A minibinder for a B box-type domain

The surface covered by this binder centred on a short helix bearing exposed leucines and a neighbouring strand with valine and tyrosine side chains, bordered by loops rich in cysteines and charged residues. It belonged to a B box-type domain-containing protein from Thermoprotei. All structures and binding effects described here were computed, not measured.

Target sequence: MPIKLKGLCEVCRERPATRRCELCGRRVCDLDWRGSRCTLCELASCELCGEALSVGYCAVCGRLVCEECSVEVGVARVCKECAARAMHS

Starting binder, 94 residues: SERSRLAREAWREFMKGNYERARELLKKSGMSEREIRLFLRYLIKFHIFFSKRRSAEAAVILEELFSFVRSNEEAFGPFAQFFLRILEKLRELQ

This is the structural model for those sequences.
Amino acid sequence: MPIKLKGLCEVCRERPATRRCELCGRRVCDLDWRGSRCTLCELASCELCGEALSVGYCAVCGRLVCEECSVEVGVARVCKECAARAMHS
Amino acid sequence: SERSRLAREAWREFMKGNYERARELLKKSGMSEREIRLFLRYLIKFHIFFSKRRSAEAAVILEELFSFVRSNEEAFGPFAQFFLRILEKLRELQ
Repeated sequence: MPIKLKGLCEVCRERPATRRCELCGRRVCDLDWRGSRCTLCELASCELCGEALSVGYCAVCGRLVCEECSVEVGVARVCKECAARAMHS
Repeated sequence: SERSRLAREAWREFMKGNYERARELLKKSGMSEREIRLFLRYLIKFHIFFSKRRSAEAAVILEELFSFVRSNEEAFGPFAQFFLRILEKLRELQ
């Protein structure tokens, strides 16, 4: 049986939860809080918009990107910044 | 592809803490039971690392995660490189 997590941070499982992640809803401690979201969601956030969780990476520049900030080109995913540069070159 | 779309949606649901929904999406995507187990095992190991990232064990656990992804690269398909880039970001933040 896992330990009870009532009142504990859902990321570290060791410290009292004091905040709630606006993106995933996890209750988290101060060490796992980054403004509006938990450290887990912050890590996985889109590097172009910062608003949505990433779903892939740009084949050109390597940045983590959400669906809104990227396009699929064949089997690859390319961020909209790199795609725009390719169209103008 | 539809399989890739459902797997990406499963990743998003997992990140939101909706684990049963994520499992359902992976199954719907047509992944084999072995692929689903590997995908979910990665996600569980990732959360264990993240919960212990401030401990003395963190560096060892992180390298085990890298090894796990690389050893199963074919099964993870396009997600292998996505996972490796997330782990690289974690290493840089340590």

The binder met the target through helices 1, 3 and 5 and the loop after helix 3. Each variant was made from the best design so far, called the template, and compared with it.

The first variant combined F50H and R54Q. Phe50, in helix 3, had packed against target Val11, Thr39, Leu40 and Leu43, while Arg54, in the following loop, touched target Leu31 and formed a salt bridge with Asp32. Predicted binding was worse than the template's. No reliable complex emerged. A polar histidine probably suited that hydrophobic patch poorly, and glutamine could not keep the charge pair, but the two effects were inseparable.

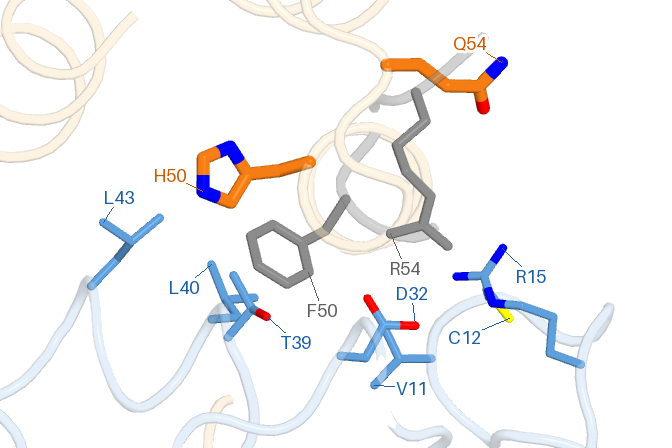
F50H and R54Q near target Val11, Asp32, Leu40 and Leu43, with old side chains gray, new ones orange and target residues blue. Only one of the repeated predictions is pictured each time, with dashes for its possible hydrogen bonds; the text goes by what most predictions agree on, which may be fewer bonds.

H47F and L93I altered two marginal contacts: His47 in helix 3 grazed target Arg26 and Leu40, and Leu93 in helix 5 grazed target Leu43. When both were applied, modelled binding weakened. The binder's placement became uncertain, which such faint original contacts did little to explain.

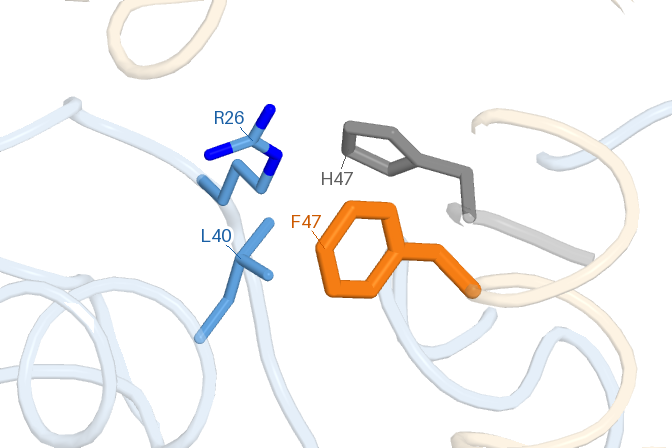
H47F, laid onto the template's pose, beside target Arg26 and Leu40.

R54V and K89T replaced Arg54 again, along with Lys89 of helix 5, which lay against target Leu43 and hydrogen-bonded to its backbone. In predicted binding, this variant was impaired. It had no dependable docking position. Both replacements were short and branched, and probably lacked the reach of the original side chains.

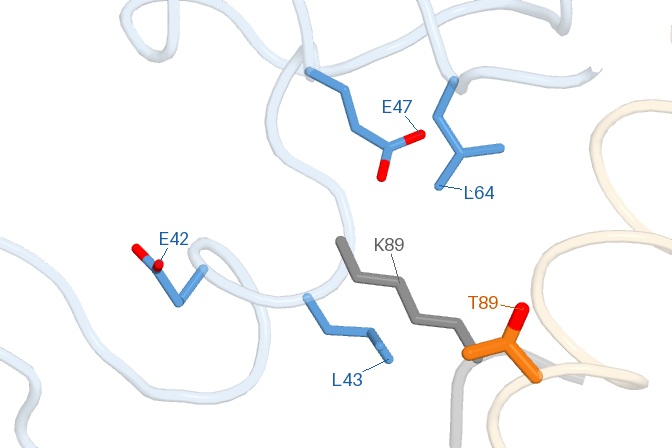
K89T, laid onto the template's pose, near target Glu42, Leu43, Glu47 and Leu64.

S51G removed the helix 3 side chain that rested on target Cys12. Against the target, this variant was computed to perform better than the template. Gly51 only brushed target Val11 and Cys12, and binder Arg54 no longer packed on target Leu31. Since the gain came without new packing, removing the side chain may have let the helix sit more comfortably against this loop. S51G was carried forward.

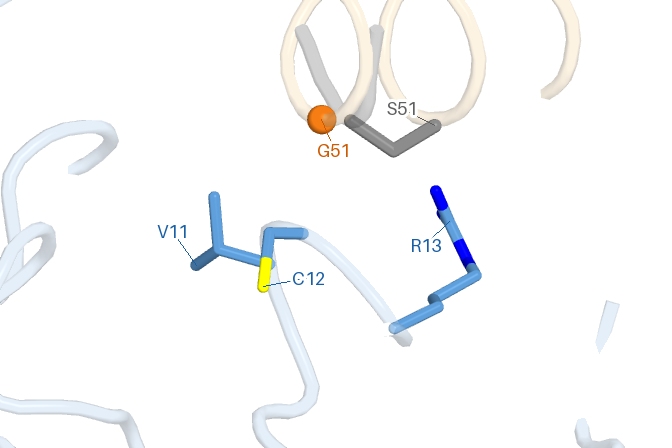
S51G beside target Val11, Cys12 and Arg13.

Next came R54A with F82Y. Arg54 now only skimmed target Leu31 and Asp32, whereas Phe82, in helix 5, lay across target Ser54, Val55, Gly56 and Leu64. With these mutations, the binder's expected affinity fell. The complex could not be modelled with confidence. Burying a tyrosine hydroxyl without a partner could have been costly, although the lost arginine may also have mattered.

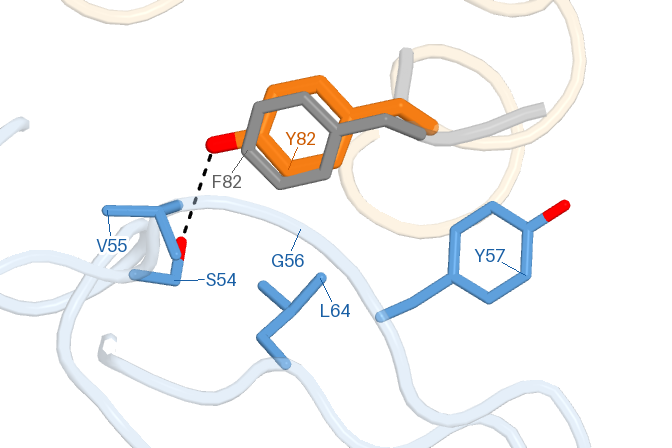
F82Y near target Ser54, Val55, Gly56, Tyr57 and Leu64.

W11F changed a helix 1 tryptophan that packed on target Val55 and hydrogen-bonded to the backbone of target Ser54. With it, the binder was predicted to grip the target less well. No convincing arrangement of the two proteins was found. Phenylalanine kept an aromatic ring but lacked the indole NH, suggesting that the hydrogen bond, the larger ring or both were useful.

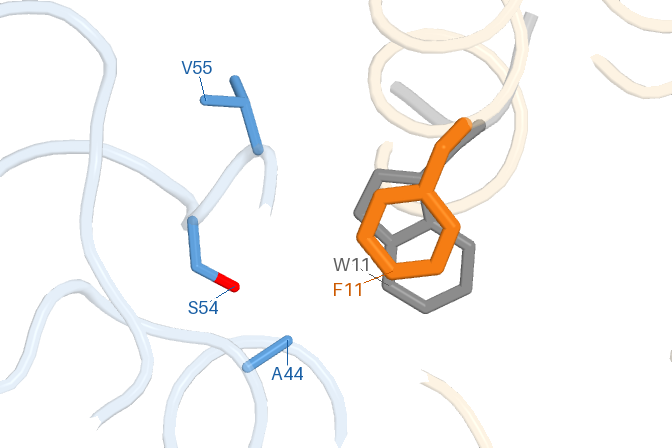
W11F beside target Ala44, Ser54 and Val55.

I48R and G51S both fell in helix 3, where Ile48 had been just within reach of target Arg13, and Gly51 of target Val11 and Cys12. The computed comparison put this variant about level with the template. Arg48 found no lasting partner, and Ser51 kept glycine's faint contacts. Elsewhere, binder Lys16 gained packing on target Cys24, while His47 lost it on target Leu40 and Phe82 on target Ser54. Serine was thus tolerable in this combination, but the template was kept.

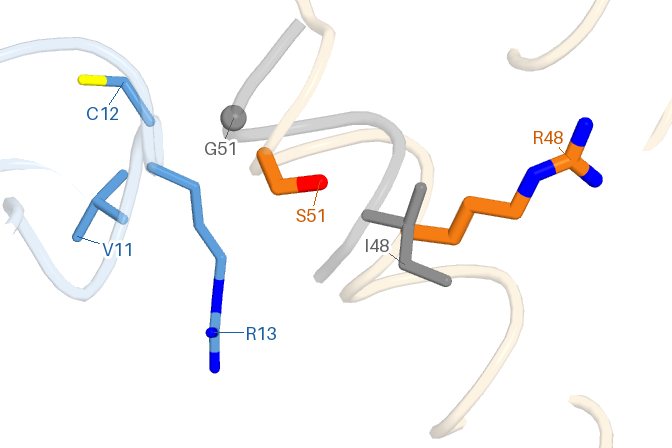
I48R and G51S near target Val11, Cys12 and Arg13.

F46Y added a hydroxyl to a helix 3 ring that packed on target Leu40. When it was applied, predicted binding weakened sharply. The variant had no trustworthy bound position. As the only mutation, it carried a clear lesson: the site apparently had no room, or no hydrogen-bonding partner, for an extra polar group.

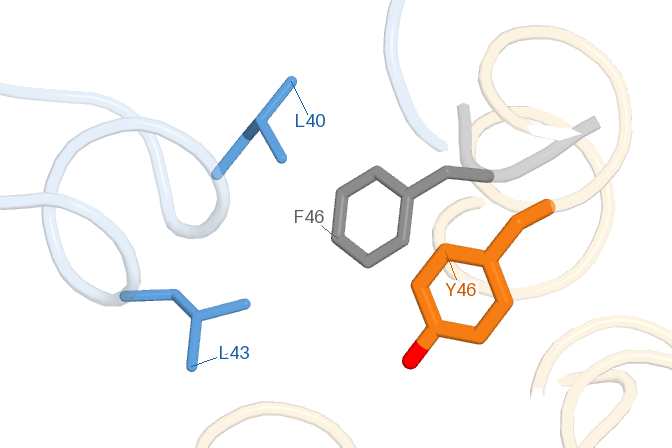
F46Y, laid onto the template's pose, beside target Leu40 and Leu43.

K16M and L93A changed Lys16 of helix 1, lightly touching target Leu23, Cys24 and Arg26, and Leu93, at the fringe of target Leu43. Modelled binding was impaired. The docking was again unsettled, and the contacts offered no clear cause. Shortening Leu93 might have loosened the binder's own packing.

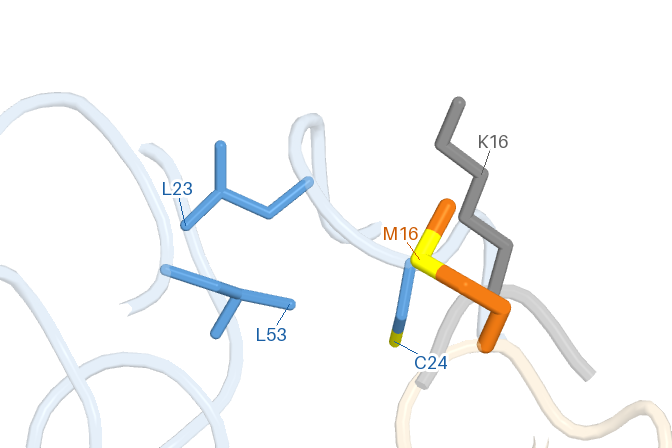
K16M near target Leu23, Cys24 and Leu53.

R12K was paired with Q81E. Arg12, in helix 1, had packed on target Val55 and formed a salt bridge with Glu67, and Gln81, in helix 5, had rested on target Tyr57. This variant was predicted to perform far better than the template. Lys12 and Glu81 kept those same contacts. Binder Phe46 gained packing on target Leu43 and Lys16 on target Cys24, although binder Glu9 came near the like-charged target Glu67. A subtle reseating may have helped, but the contacts did not fully explain so large a gain, and neither mutation could be credited alone. Both entered the template.

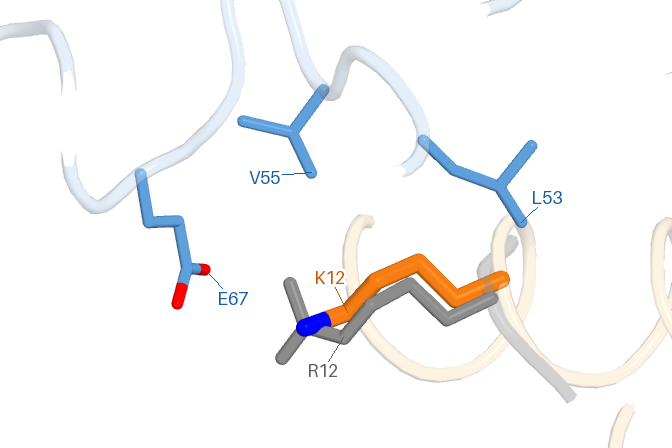
R12K beside target Leu53, Val55 and Glu67.

K12E and F46Y were then tried together. Lys12 had touched target Val55 and paired with Glu67, and Phe46 had packed on target Leu40 and Leu43. For a binder carrying both, expected affinity fell steeply. No credible complex was obtained. Glu12 would presumably repel Glu67, but F46Y had already been very damaging alone, so the cost of reversing the charge remained unknown.

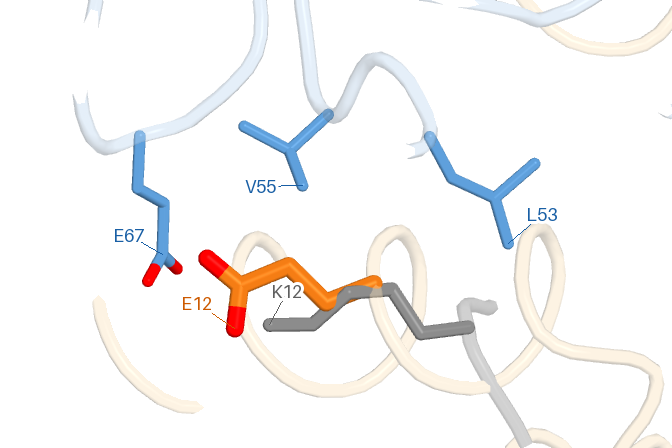
K12E, laid onto the template's pose, near target Leu53, Val55 and Glu67.

G17Q and I86L changed Gly17, in the loop after helix 1 and barely reaching target Arg26, and Ile86, in helix 5 and packed on target Leu43 and Leu64. With this pair, the binder gripped the target better in the prediction. Gln17 hydrogen-bonded to target Glu10 and lay against Arg26. Leu86 kept target Leu43 and exchanged Leu64 for Ala44, while binder Lys16 lost its packing on target Cys24. The new polar contact, the reshaped hydrophobic fit or both could have accounted for the gain. Both mutations were retained.

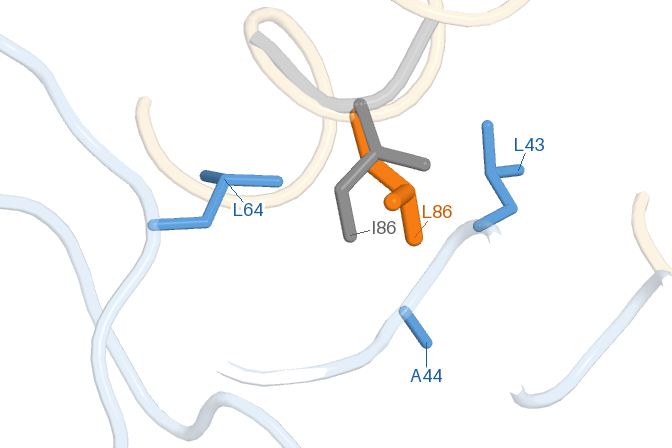
I86L among target Leu43, Ala44 and Leu64.

G51K and R54H replaced Gly51, still grazing target Val11 and Cys12, and Arg54, which now sat near the like-charged target Arg15. The computed result was far worse than the template's. Lys51 packed against target Arg13, and His54 made no consistent contact. Lysine may have crowded the loop while bringing positive charges together, though histidine's share of the loss was unknown.

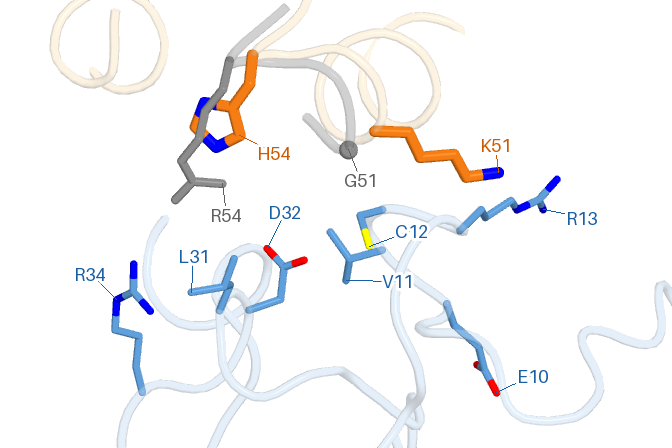
G51K and R54H near target Val11, Cys12, Arg13, Leu31 and Asp32.

F39L and H47Q lay in helix 3. Phe39 had no regular contact with the target, while His47 now hydrogen-bonded to target Arg26 and packed on Leu40. When both were applied, predicted binding weakened. Gln47 preserved those contacts, and Leu39 stayed off the target. However, binder Trp11, Phe46 and Phe50 lost packing on target Val55, Leu40 and Val11, respectively. Binder Ile48 gained target Arg13, and Arg53 approached the like-charged target Arg15. These scattered changes suggested a shift that loosened the aromatic contacts.

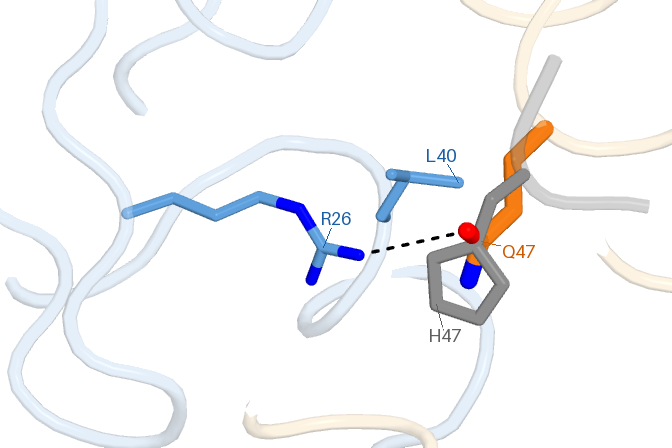
H47Q beside target Arg26 and Leu40.

F14R replaced a helix 1 phenylalanine that made only glancing contact with target Arg26. In modelled binding, the variant was severely impaired. Its position on the target was unresolved. The new arginine may have repelled Arg26, or the lost ring may have supported the binder's own fold.

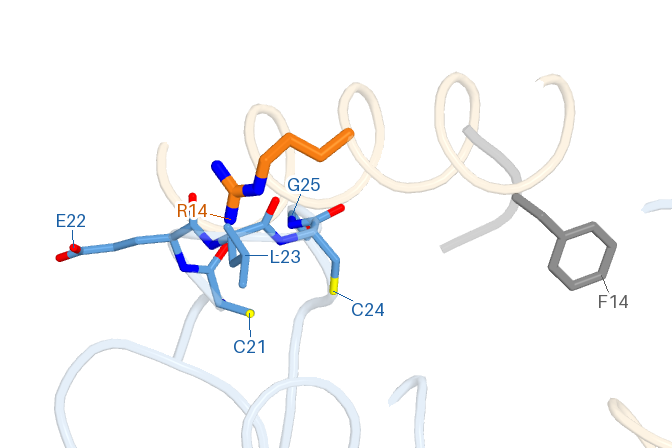
F14R, laid onto the template's pose, near target Cys21, Glu22, Leu23, Cys24 and Gly25.

K16I and G51M changed two lightly engaged residues, Lys16 near target Leu23 and Cys24, and Gly51 near target Val11 and Cys12. This variant was predicted to perform far worse than the template. It gave no well-defined complex. As with lysine, a long side chain at position 51 may have been too bulky, but the other variant that replaced Lys16 had also fared worse.

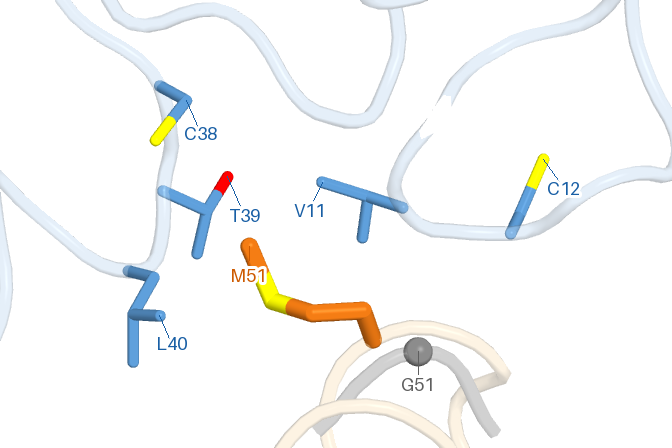
G51M near target Val11, Cys12, Cys38, Thr39 and Leu40.

The best design overall carried R12K, G17Q, S51G, Q81E and I86L. It was predicted to bind far better than the starting binder, with a confidently modelled interface.

Final sequence: SERSRLAREAWKEFMKQNYERARELLKKSGMSEREIRLFLRYLIKFHIFFGKRRSAEAAVILEELFSFVRSNEEAFGPFAEFFLRLLEKLRELQ

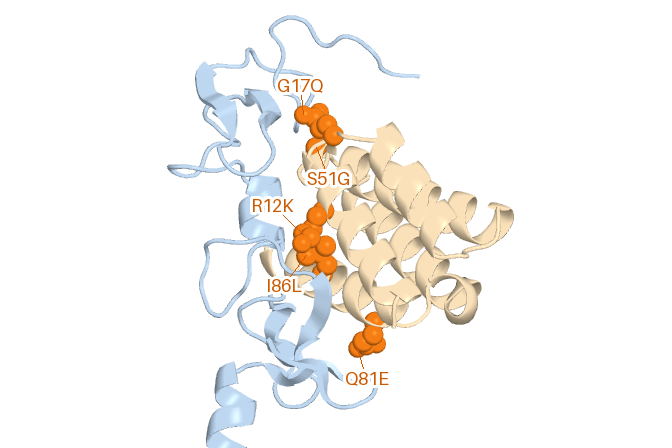
The final complex, with the target pale blue, the binder pale orange and side chains that differ from the start as orange spheres.

Taken together, the predictions favored hydrophobic cover for target Leu40 and Leu43, supplied by binder Met15, Phe46, Phe50, Leu86 and Leu90, and aromatic rings at binder positions 11 and 82 against target Ser54 and Val55. Around this core, the best design placed positive side chains at 8, 12 and 53 opposite target Glu67, Glu72 and Asp32, and hydrogen-bonding groups at 11, 17, 47 and 89. It also laid Glu81 and Arg85 on target Tyr57. Several of these positions were never varied, so their roles rested on modelled contacts alone.

The predictions also favored a very small residue at binder position 51, preferably glycine. The clearest things to avoid were tyrosine at 46, phenylalanine at 11 and arginine at 14. Long side chains at 51, a negative charge at 12 and replacements of Lys16, Arg54 or Leu93 also accompanied weaker predicted binding, but only in paired mutations, which made those warnings less certain.